# Shaping a nanobody against ChaB

Our target is the cation transport regulator ChaB from Bosea psychrotolerans: MPYRLLEDLPESVRAHLPPHAQEIYRAAFNSAWANYSDENGQRHEERAHRVAWAAVKHKYRKEGAAWVAR

Our starting binder is a 122-residue nanobody: QVQLQESGGGLVQAGGSLRLSCAASGSTSNIFSMGWYRQAPGKEREFVATIRRRGSTYYADSVKGRFTISRDNAKNTVYLQMNSLKPEDTAVYYCAVLSLDFSSGDGVYKYWGQGTQVTVSS

The site is largely helical, taking in the target's Ser12, Val13, Tyr25, Gln42, Glu45, Glu46, His49, Arg50 and Trp53. Residues are numbered sequentially along each chain, without an antibody scheme. Every structure and binding outcome here is computed, and none is measured. Each variant is compared with the parent sequence, the best design so far.

## Variant 1

True or false: mutating methionine 34 to glutamine and serine 103 to asparagine would beat the parent sequence in predicted binding? False, the two are predicted to tie. Binder Met34 only brushes target Gln42, and glutamine finds no steady partner. Binder position 103 grazes target Lys62 either way, so little seems to be at stake.

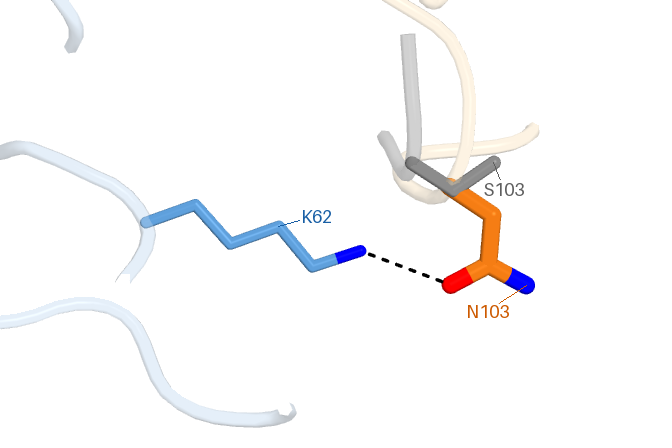
Serine 103 to asparagine near target Lys62, with the old side chain gray, the new one orange and the target blue. The close-ups each come from a single predicted structure, whose polar contacts are dashed; the text goes by what most predictions agree on, which may be fewer bonds.

## Variant 2

Does mutating alanine 96 to asparagine and serine 104 to phenylalanine leave predicted binding unchanged? Yes, essentially. Binder Asn96 turns a glancing contact with target Gln42 into a hydrogen bond, while position 104 loses its faint touch on target Trp53. An added hydrogen bond need not bring a net gain.

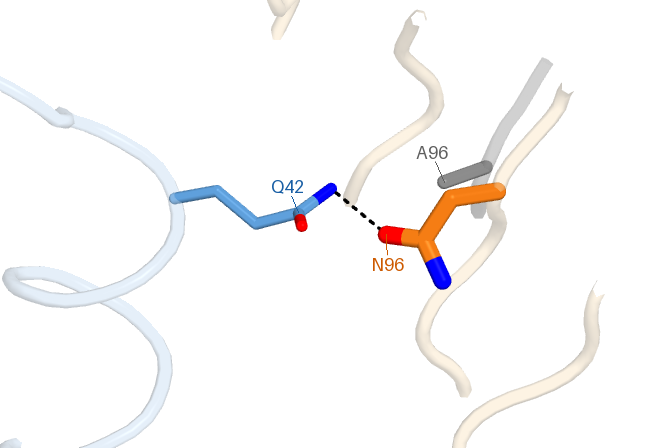
Alanine 96 to asparagine beside target Gln42.

## Variant 3

If the binder carried serine 33 to arginine and phenylalanine 102 to valine, would its predicted binding strengthen? No, it is predicted to weaken greatly. In the parent, Ser33 hydrogen-bonds to target Gln42, and Phe102 rests against target Ser12, Val13, Tyr25 and Trp53. The variant cannot be placed reliably, so crowding by arginine and lost packing with valine are only plausible causes.

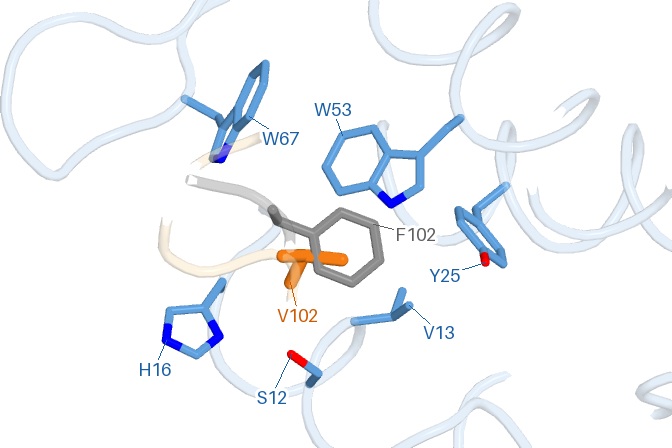
Phenylalanine 102 to valine among target Ser12, Val13, Tyr25 and Trp53.

## Variant 4

Can you tell me whether predicted binding gets worse or better with serine 33 to threonine and arginine 54 to asparagine? Most likely neither. Binder position 33 trades its hydrogen bond to target Gln42 for packing against Glu45, perhaps an even exchange. Binder position 54 gives up only marginal contact with target Tyr3 and Asp8.

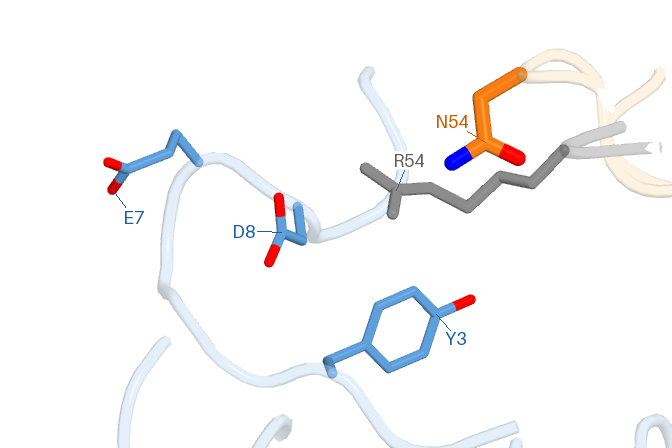
Arginine 54 to asparagine near target Tyr3, Glu7 and Asp8.

## Variant 5

With asparagine 30 to threonine and valine 108 to lysine, would the modelled binder lose grip? Yes, its grip is predicted to loosen. The parent's Asn30 touches target Ser12, and its Val108 lies against target His49 and Arg50, with a backbone hydrogen bond to the latter. Lysine might be repelled by that arginine, but no dependable pose emerges to show it.

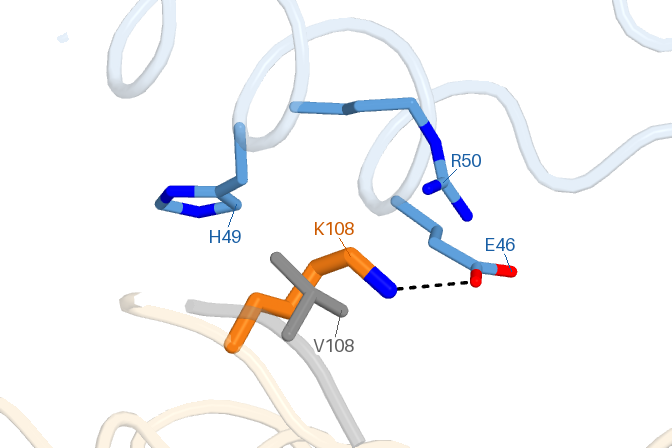
Valine 108 to lysine beside target Glu46, His49 and Arg50.

## Variant 6

True or false: glycine 105 to proline with tyrosine 109 to threonine would outperform the parent in predicted binding? True, and by a wide margin. Binder position 105 keeps its backbone hydrogen bonds to target Trp53 and Lys57, and position 109 has no steady contact before or after, so these contacts do not explain the gain. Proline may stiffen CDR3 in a useful shape, though neither mutation is tested alone. Both enter the parent sequence.

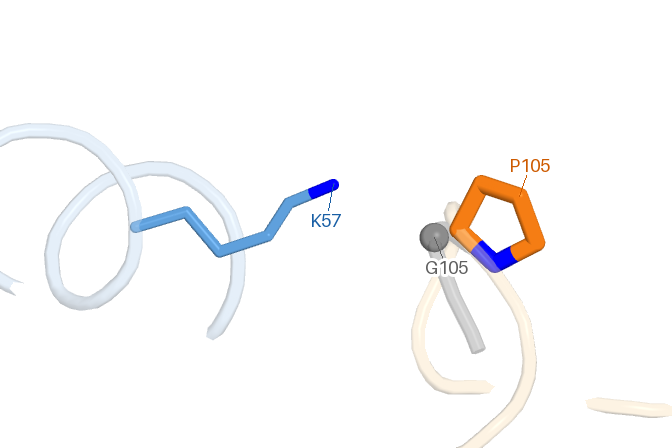
Glycine 105 to proline beside target Lys57.

## Variant 7

Does mutating tyrosine 59 to phenylalanine and phenylalanine 102 to arginine leave predicted binding unchanged? No, it falls sharply. Binder position 59 has no steady contact in either form. Binder Arg102 keeps target Trp53 and hydrogen-bonds to His16, but abandons Ser12, Val13 and Tyr25 and approaches the target's positive Lys62. Lost packing and charge repulsion probably both hurt.

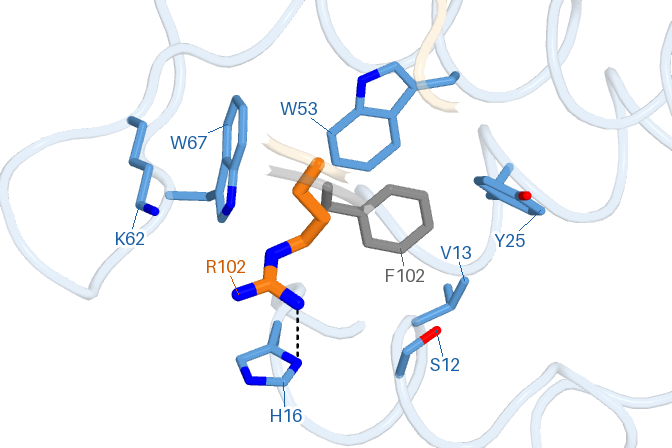
Phenylalanine 102 to arginine among target Val13, His16, Tyr25, Trp53 and Lys62.

## Variant 8

If the binder carried phenylalanine 32 to tryptophan and tyrosine 58 to leucine, would predicted binding get stronger? No, it would stay about the same. As the pose shifts, binder position 32 swaps packing on target Glu45, Glu46 and His49 for Tyr3 and Pro10, hydrogen-bonding to Tyr3 and Glu45. Binder position 58 moves from target Asn40 and Gly41 to Trp33. Hydrogen bonds lost elsewhere may offset the gains.

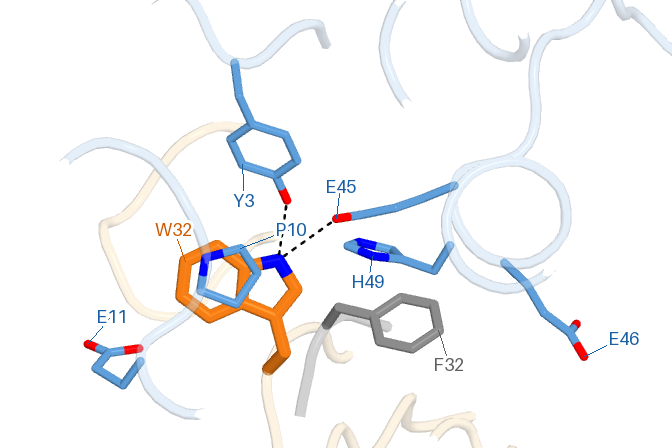
Phenylalanine 32 to tryptophan among target Tyr3, Pro10, Glu45, Glu46 and His49.

## Variant 9

Can you say whether predicted binding worsens or improves with serine 104 to lysine and proline 105 to isoleucine? It worsens, most likely. Binder Ile105 keeps the backbone hydrogen bonds to target Trp53 and Lys57, and Lys104 adds one to Trp53, which serine only grazed. The contacts leave the decline unexplained, although it fits the idea that proline usefully restrains the loop.

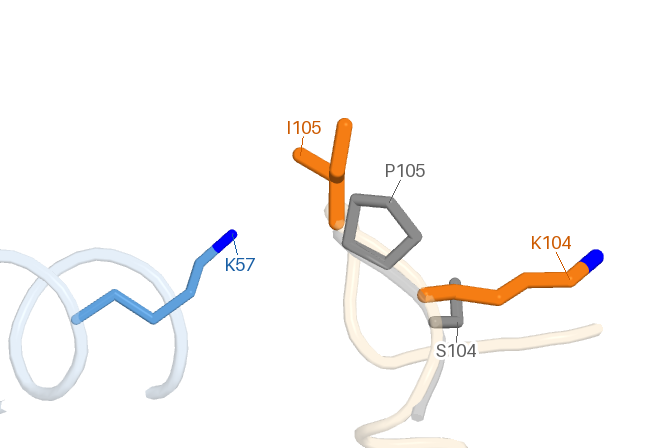
Proline 105 to isoleucine and serine 104 to lysine near target Lys57.

## Variant 10

With phenylalanine 32 to valine and tyrosine 58 to glycine, would the modelled binder lose its hold? No, its hold is predicted to tighten. Binder Val32 keeps target Glu45 and His49 and exchanges Glu46 for Pro10, while Gly58 lets go of target Asn40 and Gly41. Binder Ser33 gains hydrogen bonds to target Gln42 and Glu45, suggesting that less bulk lets it settle in. Both mutations are carried forward.

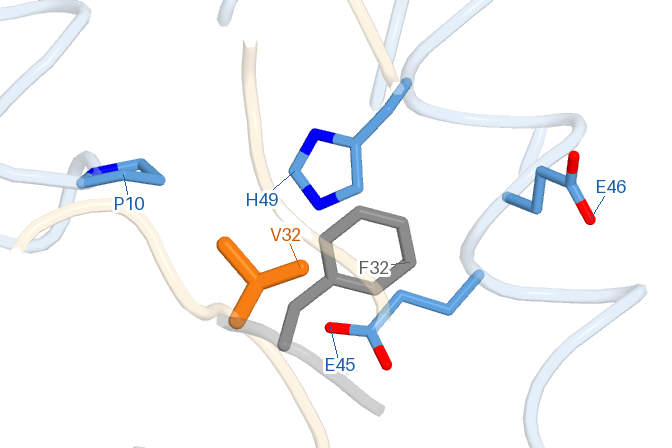
Phenylalanine 32 to valine among target Pro10, Glu45, Glu46 and His49.

## Variant 11

True or false: asparagine 30 to serine with arginine 52 to phenylalanine would surpass the parent in predicted binding? True, it would. Binder Ser30 preserves the hydrogen bond to target Ser12. Binder Phe52 forfeits arginine's salt bridge with target Glu45, yet still lies against Glu45 and Trp33 and also packs against Gly41. A ring may suit this surface better than a charge. Both mutations join the parent sequence.

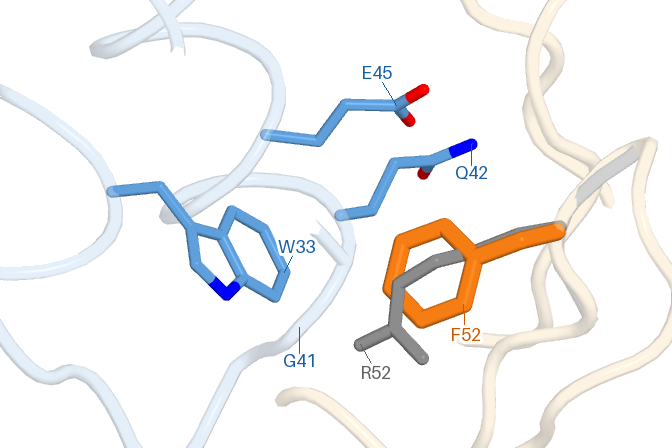
Arginine 52 to phenylalanine among target Trp33, Gly41, Gln42 and Glu45.

## Variant 12

Does mutating leucine 98 to phenylalanine and serine 104 to asparagine leave predicted binding as it is? No, it drops steeply. Binder Leu98 fits against target Gln42, Glu45 and Glu46, whereas phenylalanine loses Gln42. The pose shifts, costing binder Ser30 and Ser33 hydrogen bonds. Position 104 loses only a light touch on target Trp53, so the bulky ring is the likelier cause.

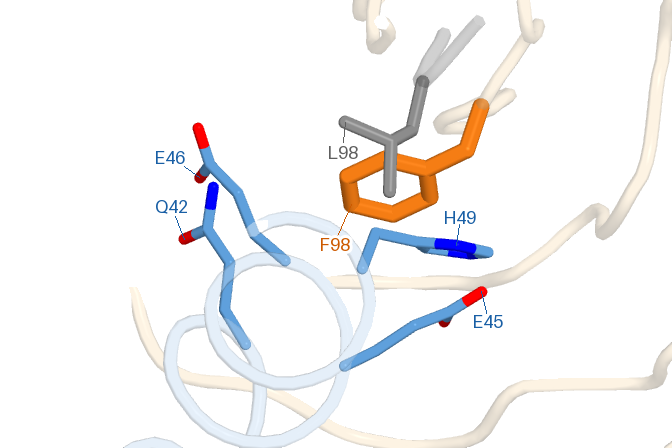
Leucine 98 to phenylalanine among target Gln42, Glu45, Glu46 and His49.

## Variant 13

If the binder carried phenylalanine 52 to serine and aspartate 106 to methionine, would modelled binding strengthen? No, it is expected to weaken. Binder Ser52 merely skims target Met1 and Glu45, where the ring covered Trp33, Gly41 and Glu45. Binder Met106 still meets target Arg50 but lacks aspartate's complementary charge. Either loss could matter.

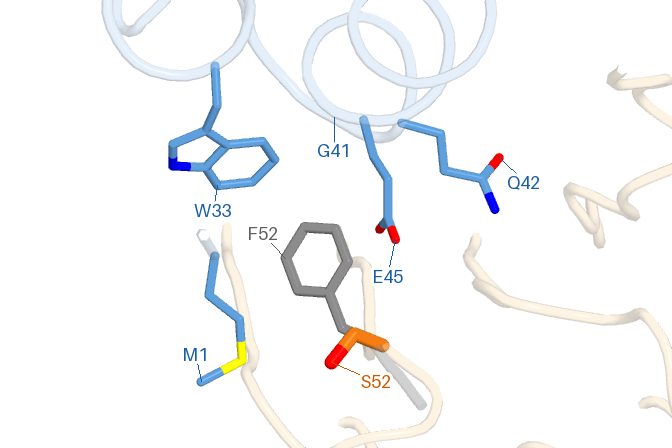
Phenylalanine 52 to serine among target Met1, Trp33, Gly41 and Glu45.

## Variant 14

Can you tell me whether leucine 98 to isoleucine with aspartate 106 to asparagine makes predicted binding worse or better? Worse, most likely. Binder Ile98 retains target Gln42 and Glu46 but loses Glu45, as does binder Ser33. Binder Asn106 stays against target Arg50, now without a charge. Altered branching, lost attraction or both may be responsible.

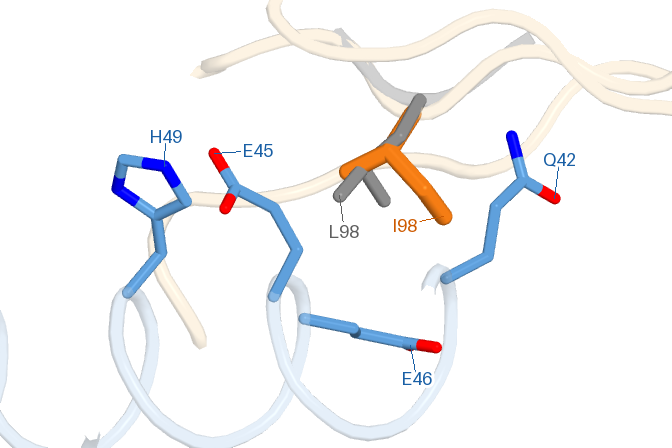
Leucine 98 to isoleucine among target Gln42, Glu45, Glu46 and His49.

## Variant 15

With threonine 50 to isoleucine and phenylalanine 52 to tryptophan, would the modelled binder lose grip? Yes, a looser grip is predicted. Binder position 50 touches target Gly41 and Gln42 either way. Binder Trp52 keeps target Trp33, reaches Met1 and hydrogen-bonds to Glu45, but leaves Gly41. Framework contacts with target Glu39 also vanish, perhaps because the added bulk disturbs the fit.

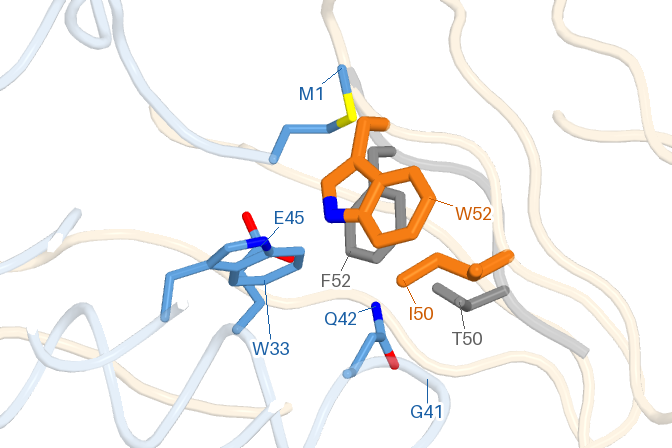
Phenylalanine 52 to tryptophan and threonine 50 to isoleucine among target Met1, Trp33, Gly41, Gln42 and Glu45.

## Variant 16

True or false: leucine 100 to tryptophan with phenylalanine 102 to leucine would outdo the parent in predicted binding? False, it would fall far short. Binder Trp100 leaves target Pro10 and His49 and takes over Phe102's patch of target Ser12, Val13, Tyr25 and Trp53. Binder Leu102 ends up against target His16, Trp53 and Trp67. Covering the patch from another position apparently cannot replace the original arrangement.

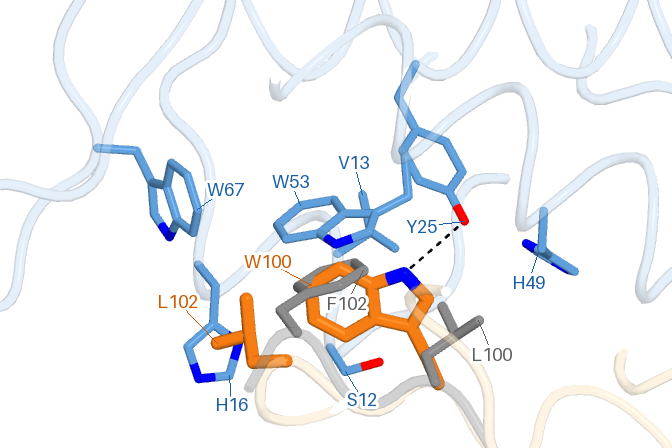
Leucine 100 to tryptophan and phenylalanine 102 to leucine among target Val13, His16, Tyr25, Trp53 and Trp67.

## What this target wants

The best design combines variants 6, 10 and 11, has a confidently modelled interface, and is predicted to bind far better than the start: QVQLQESGGGLVQAGGSLRLSCAASGSTSSIVSMGWYRQAPGKEREFVATIFRRGSTGYADSVKGRFTISRDNAKNTVYLQMNSLKPEDTAVYYCAVLSLDFSSPDGVTKYWGQGTQVTVSS

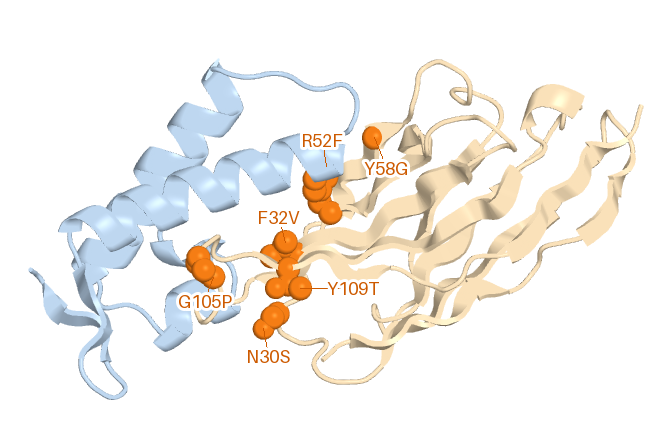
The whole final complex, with the target pale blue, the binder pale orange and side chains that differ from the start as orange spheres.

Because mutations come in pairs, each preference is an inference. In the binder's CDR3, the predictions favor aromatic Phe102 against target Val13, Tyr25 and Trp53, with leucines at 98 and 100 reaching target Glu45 and His49 respectively. They also favor a rigid proline at binder position 105, and acidic Asp106 and compact Val108 beside target Arg50.

In CDR1 and CDR2, they favor small residues at 30, 32, 33 and 58, with binder Ser30 hydrogen-bonding to target Ser12 and binder Ser33 to target Gln42 and Glu45. Binder Phe52 supplies a ring against target Trp33, while binder Thr50 and framework Tyr37 and Phe47 cover target Glu39 through Gln42.

The predictions argue against replacing Phe102, enlarging binder positions 98 or 100, shrinking or enlarging Phe52, neutralizing Asp106, and bringing positive charges near target Arg50 or Lys62.